Nanobody design against transcription elongation factor Elf1

The target was transcription elongation factor Elf1 from Acidobacteriaceae, possibly a single domain of the protein. The site comprised a strand near its N-terminus, a helix near its C-terminus, and neighboring loops and short helical segments.

Target sequence: MPIDYERMLQYKTPLRCPDCGEQTFQTDAVLLSPSNLVEAECTNCGHPLTEEEIASQVSSITLGALKDMLAQ

Starting nanobody (VHH) sequence: QVKLEESGGGSVQTGGSLRLTCAASGRTSSIHLMGWFRQAPGKEREFVSGIDRNGVIIGYADSVKGRFTISRDNAKNTVDLQMNSLKPEDTAIYYCAAFAVTVDGGSLVVDPYWGQGTQVTVSS

All structures and binding effects described here were computed, and none was measured. Numbering runs sequentially along each chain and follows no antibody scheme. Each trial mutated the working design, meaning the best binder up to that point.

1. G106Y changed a CDR3 glycine whose only contact was a backbone hydrogen bond with target Leu15. Computed binding went up sharply, and the mutation entered the working design. The tyrosine kept that bond, lay against target Phe25, Gln26, Thr27, Leu31 and Leu37, and hydrogen-bonded to the Thr27 backbone. Its ring probably filled a largely hydrophobic pocket that glycine had left empty.

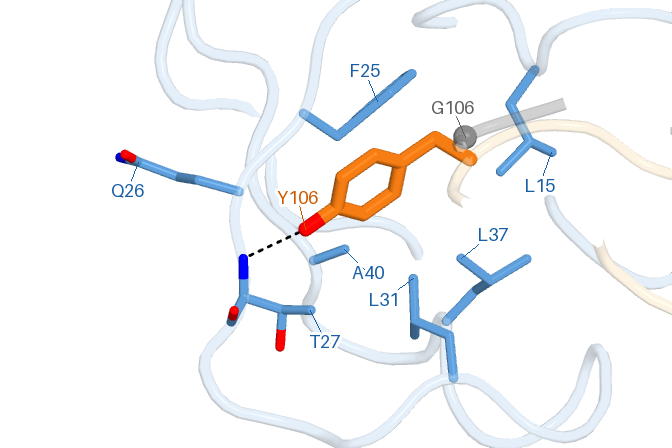
G106Y beside target Leu15, Phe25, Thr27, Leu31 and Leu37, with the old residue in gray, the new one in orange and the target in blue. Here and below, any dashes link polar atoms that lie close in one sampled model; a bond that most other predictions lack is treated as absent in the text.

2. S107D and L108T altered a serine touching target Lys12 and a leucine that contacted target Leu15, Pro34, Gln57, Val58 and Ile61 while pairing with the Thr13 backbone. The combination was predicted to be severely damaging, and the binder could no longer be placed reliably. Loss of a hydrophobic anchor at 108 was a plausible cause, although the aspartate may have contributed.

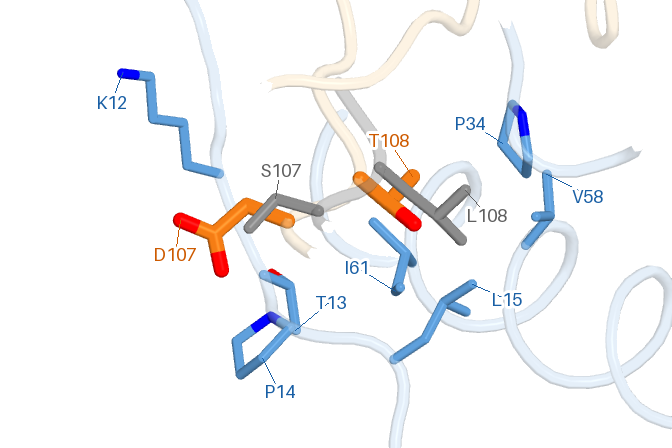
S107D and L108T with target Lys12, Leu15, Val58 and Ile61.

3. H32Y replaced a CDR1 histidine that touched target Val58 and Thr62 and hydrogen-bonded to Ser59, while D52Y replaced a CDR2 aspartate with no consistent contact. The calculation favored the pair, and both were carried forward. Binder Tyr32 gave up the hydrogen bond and met target Pro34 and Val58, while binder Tyr52 reached target Ser59. Either ring may have helped by covering more surface.

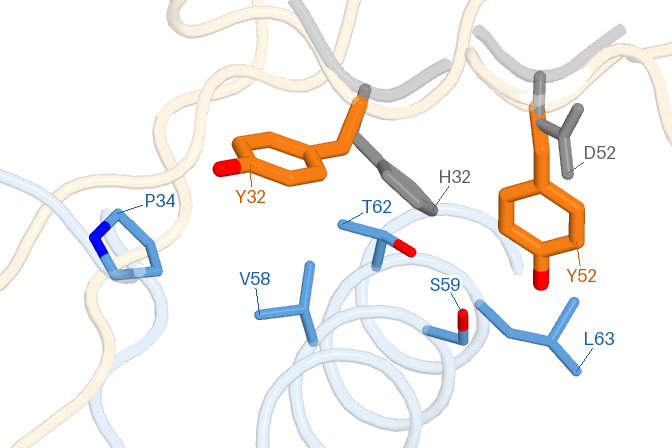
H32Y and D52Y near target Pro34, Val58 and Ser59.

4. I58V shortened a CDR2 residue that grazed target Leu63 and Leu66, and V109I lengthened one resting against target Gln10 and Lys12. The pair was predicted to be tolerated, with essentially no change, and was not kept. Binder Val58 still brushed target Leu63, and binder Ile109 retained the same partners, suggesting that a methyl group mattered little at either position.

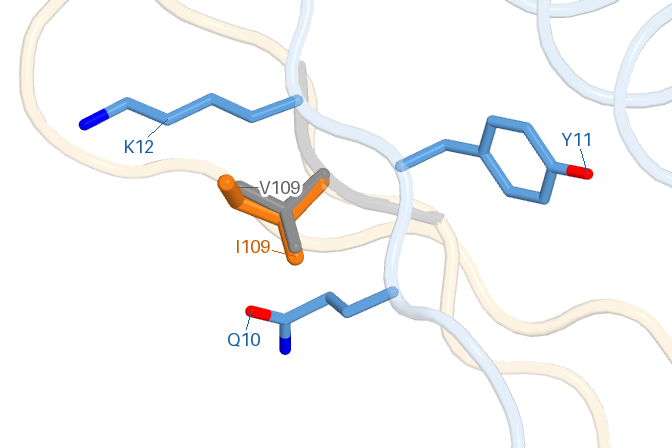
V109I alongside target Gln10, Tyr11 and Lys12.

5. F99L, V103Q, D104Q and P112Y were made together. Binder Phe99 had contacted target Thr62, Ala65, Leu66 and Met69, and binder Val103 the target's Leu31 to Pro34 stretch and Leu37. The aspartate had formed a salt bridge with target Lys12, and the proline had touched target Leu9, Tyr11 and Met69. Computed binding went down steeply. The binder shifted, leaving the leucine on target Thr62, the tyrosine on target Met8 and both glutamines scarcely engaged. Losses of hydrophobic contact and charge pairing probably combined.

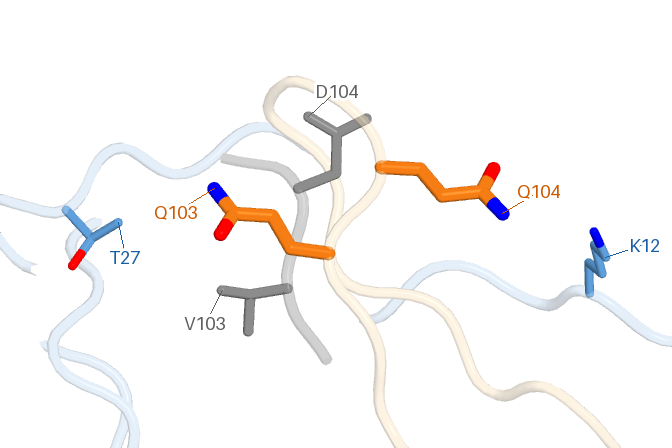
V103Q and D104Q near target Lys12 and Thr27, with the old binder superimposed on the new pose.

6. F99Q replaced the phenylalanine on the target helix, and V110I enlarged a valine touching target Tyr11, Ile61 and Thr62. This was strongly disfavored by the calculation. The isoleucine kept those contacts and added target Ala65, but the glutamine only skimmed the helix. A polar amide likely suited that mostly hydrophobic face poorly, though neither mutation was tested alone.

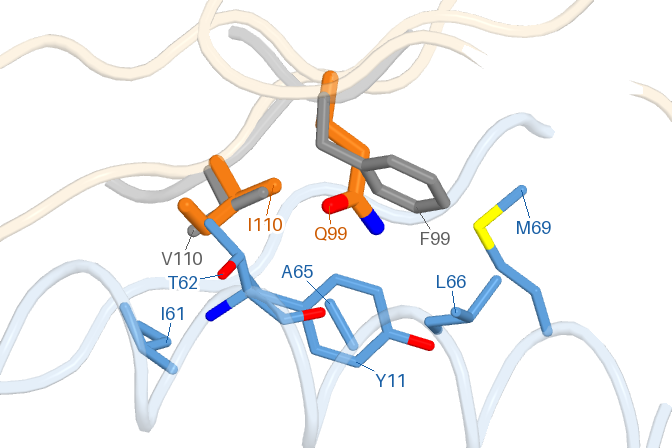
F99Q and V110I with target Tyr11, Ile61, Thr62, Ala65, Leu66 and Met69.

7. D111S changed an aspartate that lay against target Gln10 and hydrogen-bonded to it. The mutation was predicted to be harmful. Serine preserved a hydrogen bond but lost the packing, and binder Phe99 and Pro112 lost touch with target Thr62 and Tyr11, respectively. The shorter side chain may have supported this part of CDR3 less well.

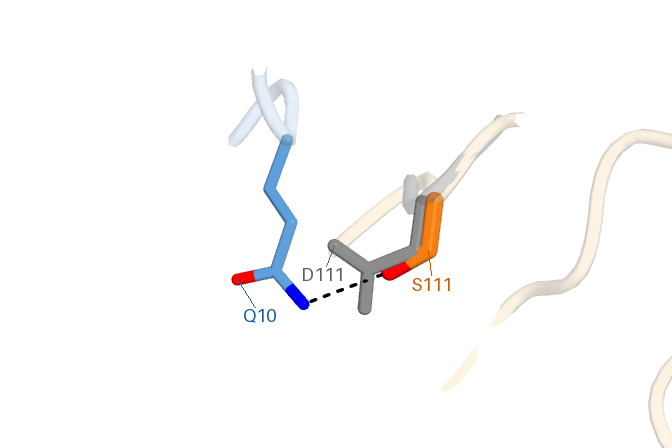
D111S next to target Gln10.

8. D104E lengthened the salt-bridge partner of target Lys12, and V110M lengthened the valine between target Tyr11 and Ile61. Computed binding went down markedly. Glutamate kept the salt bridge without the accompanying packing, and methionine exchanged target Thr62 for Ala65. These modest changes did not explain the size of the drop.

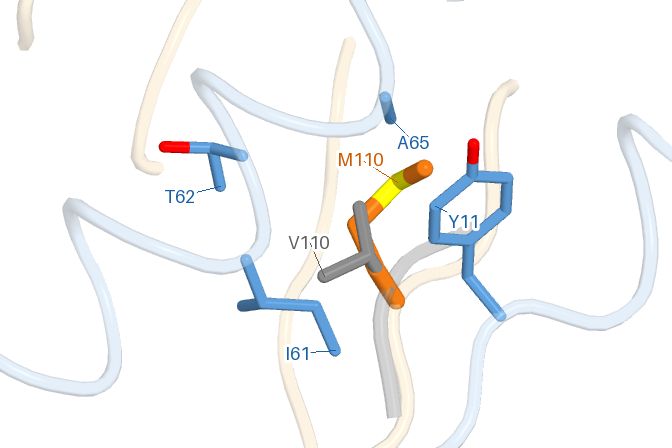
V110M among target Tyr11, Ile61, Thr62 and Ala65.

9. F99L, now alone, replaced the ring lying across target Thr62, Ala65, Leu66 and Met69. The calculation disfavored it. Leucine reached the same residues, but binder Leu33, Phe47 and Tyr52 lost contacts along that helix. The broad, flat ring probably helped seat the helix against the surrounding binder surface.

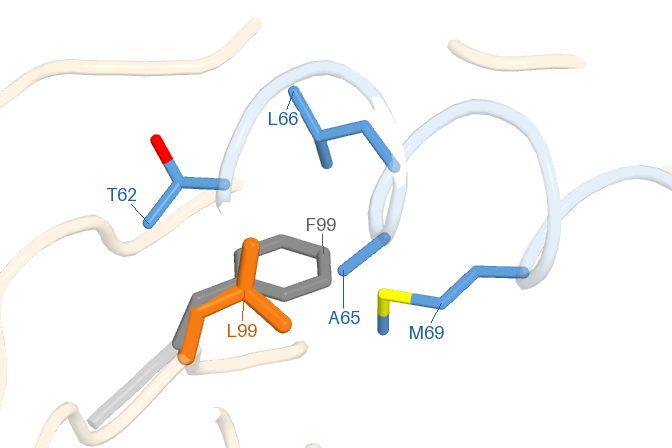
F99L facing target Thr62, Ala65, Leu66 and Met69.

10. G105H, V110A, D111L and P112S changed a glycine loosely adjoining target Leu31 and Leu37, plus a run contacting target Leu9 to Tyr11, Ile61, Thr62 and Met69. The set was predicted to be damaging. Histidine remained peripheral and leucine lost the hydrogen bond to target Gln10. Alanine and serine kept side-chain contact only with target Ile61 and Met69, respectively, so thinner coverage of the target strand was a likely cost.

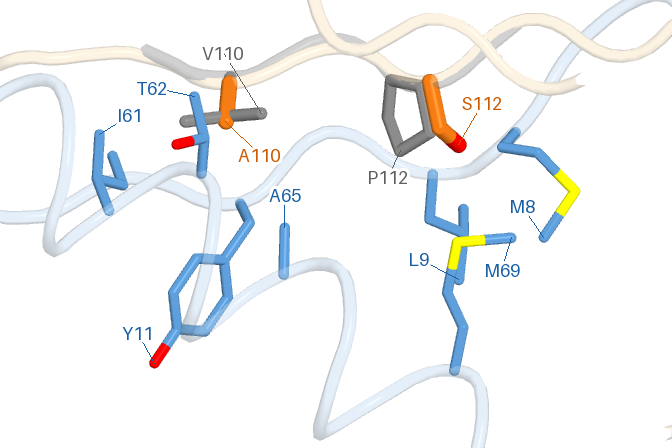
V110A and P112S with target Leu9, Tyr11, Ile61 and Met69.

11. V109R replaced the valine against target Gln10 and Lys12, and D111S the aspartate bonded to Gln10. Computed binding went down. Arginine hydrogen-bonded to the target Leu9 backbone but brought positive charge close to Lys12, while serine made no lasting contact. Repulsion was possible, but D111S alone had already been disfavored.

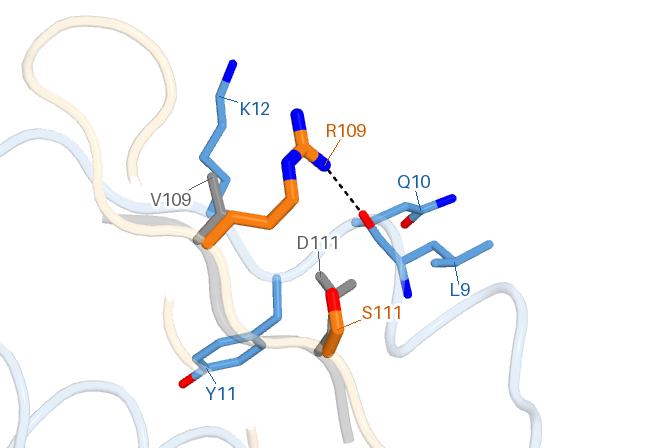
V109R and D111S along target Leu9 to Lys12.

12. I58M, Y106W, S107G and V110T altered residues lying, respectively, near target Leu63, in the target's Phe25 pocket, against target Lys12 and against target Tyr11. Together they were predicted to be very harmful. Methionine gained firmer helix contact, and tryptophan still occupied the pocket, bonding to the backbone of target Phe25 instead of Thr27. Glycine lost target Lys12, and threonine lost side-chain contact with target Tyr11. These losses, or a poorer fit of the larger ring, may have outweighed the gains.

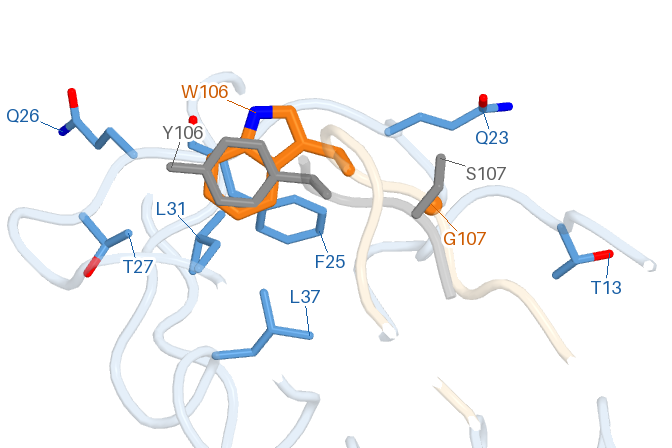
Y106W and S107G with target Thr13, Phe25, Thr27, Leu31 and Leu37.

13. S107Y, D111S, P112A and Y113M changed residues along the target strand. The serine had touched target Lys12, the aspartate Gln10, and the proline Leu9, Tyr11 and Met69, while the tyrosine had only brushed target Met8. The set was predicted to be advantageous and joined the working design. Binder Tyr107 covered target Lys12 to Pro14, the new serine bonded to target Gln10, and methionine settled against target Met8. Binder Ala112 and Trp114 formed backbone hydrogen bonds with target Leu9 and Arg7, respectively. Proline lacks a backbone NH, so replacing it plausibly extended the strand pairing. That and the new packing may have offset D111S, but the contributions were not separated.

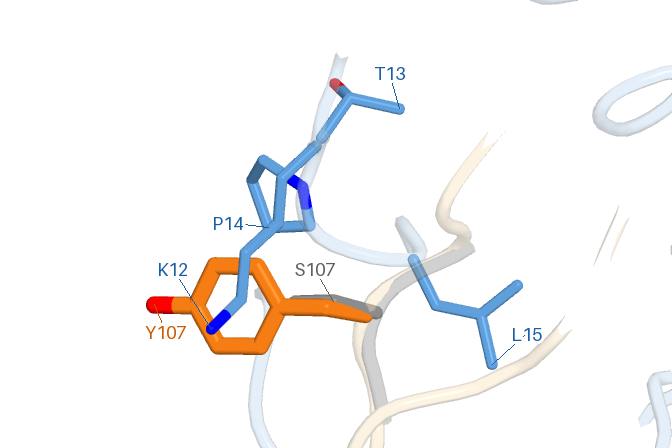
S107Y beside target Lys12, Thr13, Pro14 and Leu15.

14. F99A, Y106D, S111V and A112R replaced the rings on the target helix and in the pocket, along with the residues bonded to target Gln10 and Leu9. The calculation heavily disfavored this variant. Alanine lost target Ala65 and Met69, and aspartate hardly reached target Phe25. Valine touched target Met8 and Gln10, and arginine added bonds to the helix backbone, but these apparently could not make up for the missing rings.

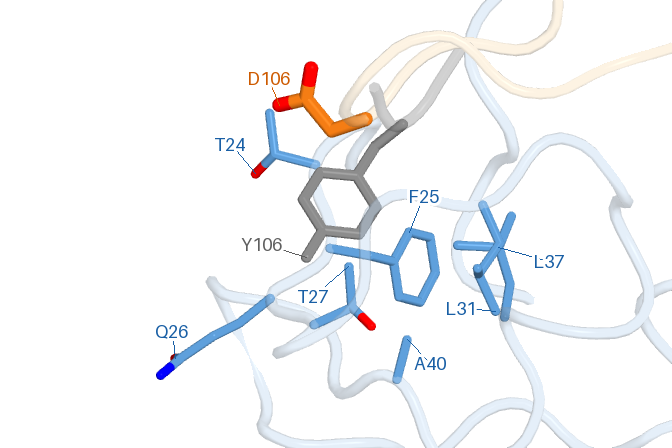
Y106D with target Phe25, Thr27, Leu31 and Leu37.

15. D104S, Y106P, S111I and A112I changed the partner of target Lys12, the pocket tyrosine, and the residues bonded to target Gln10 and Leu9. Computed binding went far down. Proline retained only a backbone bond with target Leu15, the salt bridge vanished, and neither isoleucine kept its predecessor's hydrogen bond. The emptied pocket and the lost polar contacts probably both counted.

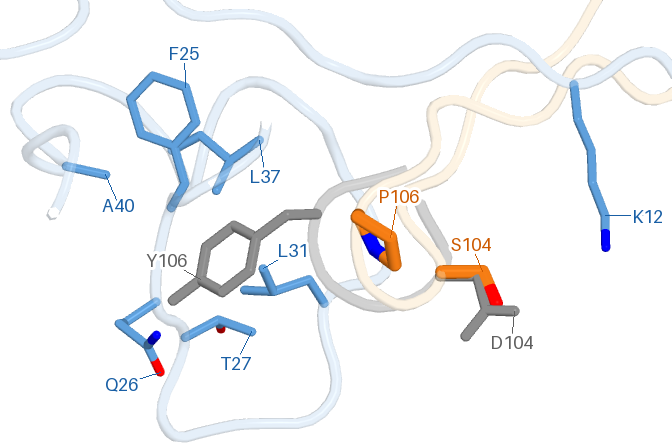
Y106P and D104S near target Lys12, Phe25, Thr27 and Leu37.

16. F99L was tried alone in the updated working design, where the ring still spanned target Thr62, Ala65, Leu66 and Met69. It was predicted to be highly damaging. Leucine again kept those partners, while binder Leu33, Arg45 and Phe47 lost target Thr62, Leu70 and Leu66, respectively. This supported the inference that the ring helped position the helix for its neighbors.

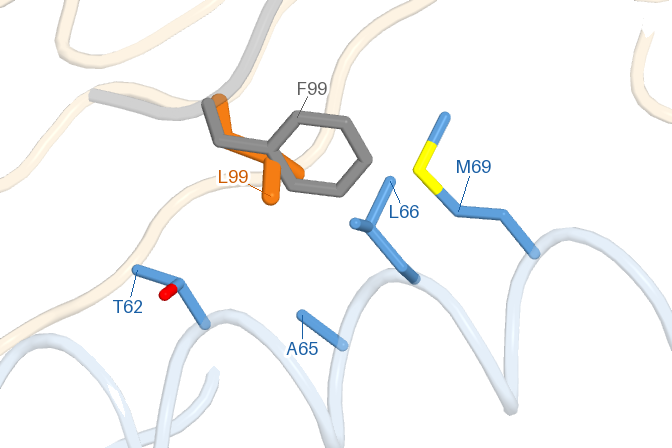
F99L against target Thr62, Ala65, Leu66 and Met69.

17. F99L and Y106G replaced the ring on the target helix and returned the pocket tyrosine to glycine. Computed binding went down substantially. Leucine touched only target Thr62 and Leu66. Glycine bonded through its backbone to target Leu15 and Gln23 but left the pocket vacant, probably undoing the gain of the first trial.

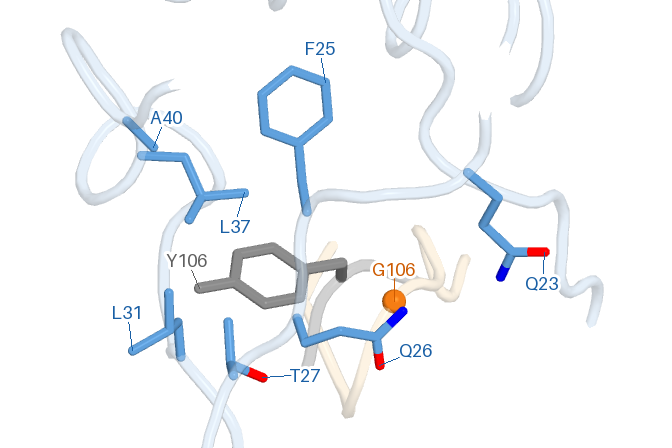
Y106G with target Gln23, Phe25, Thr27, Leu31 and Leu37.

18. L33P, G105N, Y107N and S111K altered a leucine on target Thr62, a glycine near target Leu31, the tyrosine over target Lys12 to Pro14, and the serine bonded to target Gln10. The calculation strongly disfavored them. Binder Pro33 and Asn107 kept their partners, binder Asn105 had no stable contact, and lysine touched target Gln10 without a hydrogen bond. Binder Arg45 and Ala97 also lost contacts at the end of the target helix. The contacts pointed to no single cause.

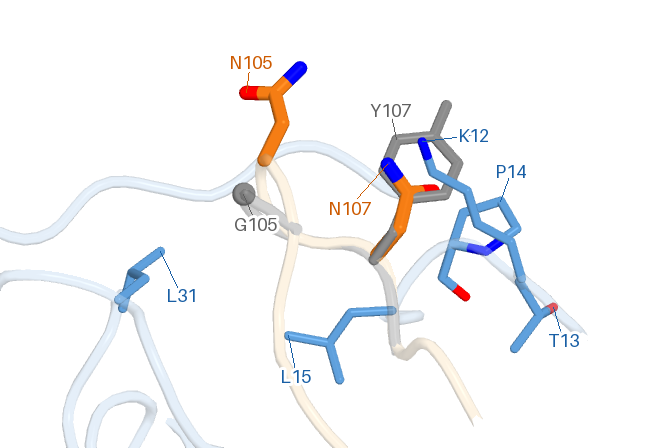
Y107N and G105N near target Lys12, Thr13, Pro14 and Leu31.

19. Y32N, F99M, D104N and Y106F changed a tyrosine on target Val58 and Thr62, the helix-facing phenylalanine, the salt-bridging aspartate and the pocket tyrosine. The combination was predicted to be very harmful. Both asparagines made only marginal contact, and the salt bridge was gone. Methionine and phenylalanine kept their packing partners, but without a hydroxyl the ring could not bond to target Thr27. Several losses likely added up.

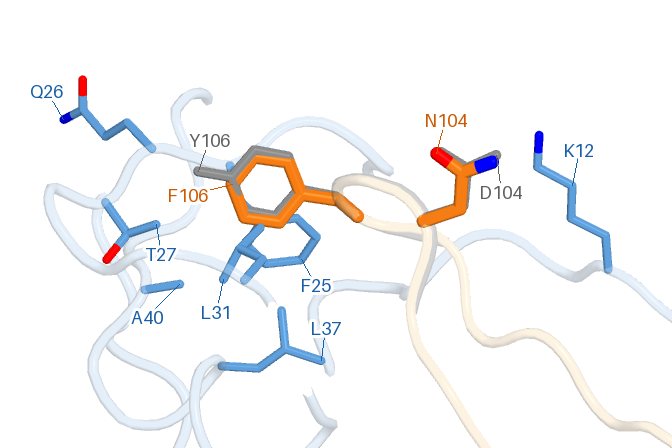
Y106F and D104N with target Lys12, Phe25, Thr27 and Leu37.

The best design overall came from trial 13 and carried H32Y, D52Y, G106Y, S107Y, D111S, P112A and Y113M. Its computed binding was far better than that of the starting nanobody, and its interface was predicted with confidence.

Final sequence: QVKLEESGGGSVQTGGSLRLTCAASGRTSSIYLMGWFRQAPGKEREFVSGIYRNGVIIGYADSVKGRFTISRDNAKNTVDLQMNSLKPEDTAIYYCAAFAVTVDGYYLVVSAMWGQGTQVTVSS

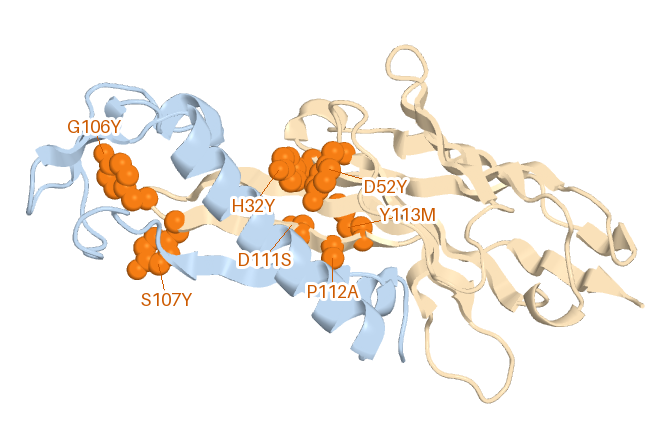
The final complex, with the target in pale blue, the binder in pale orange and the side chains that differ from the start as orange spheres.

The predictions favored a binder whose CDR3 ran alongside the target's N-terminal strand, with backbone bonds from binder positions 106, 108, 110, 112 and 114 to target Leu15, Thr13, Tyr11, Leu9 and Arg7. The clearest side-chain preferences, each isolated by a single mutation, were tyrosine over glycine at binder position 106, in the pocket around target Phe25, and phenylalanine over leucine at binder position 99, on the helix. Binder framework residues Phe37, Arg45 and Phe47 covered the far end of that helix.

Combined mutations suggested, less firmly, that the binder was best served by hydrophobic Val103, Leu108 and Val110, by Asp104 opposite the target's Lys12, and by alanine at 112. Tyrosines at 32, 52 and 107 and methionine at 113 belonged to favored sets, although binder Tyr52 had lost its contact in the final model. The predictions argued against shrinking the aromatic anchors, placing polar side chains on the hydrophobic patches, and giving up the salt bridge or the strand pairing.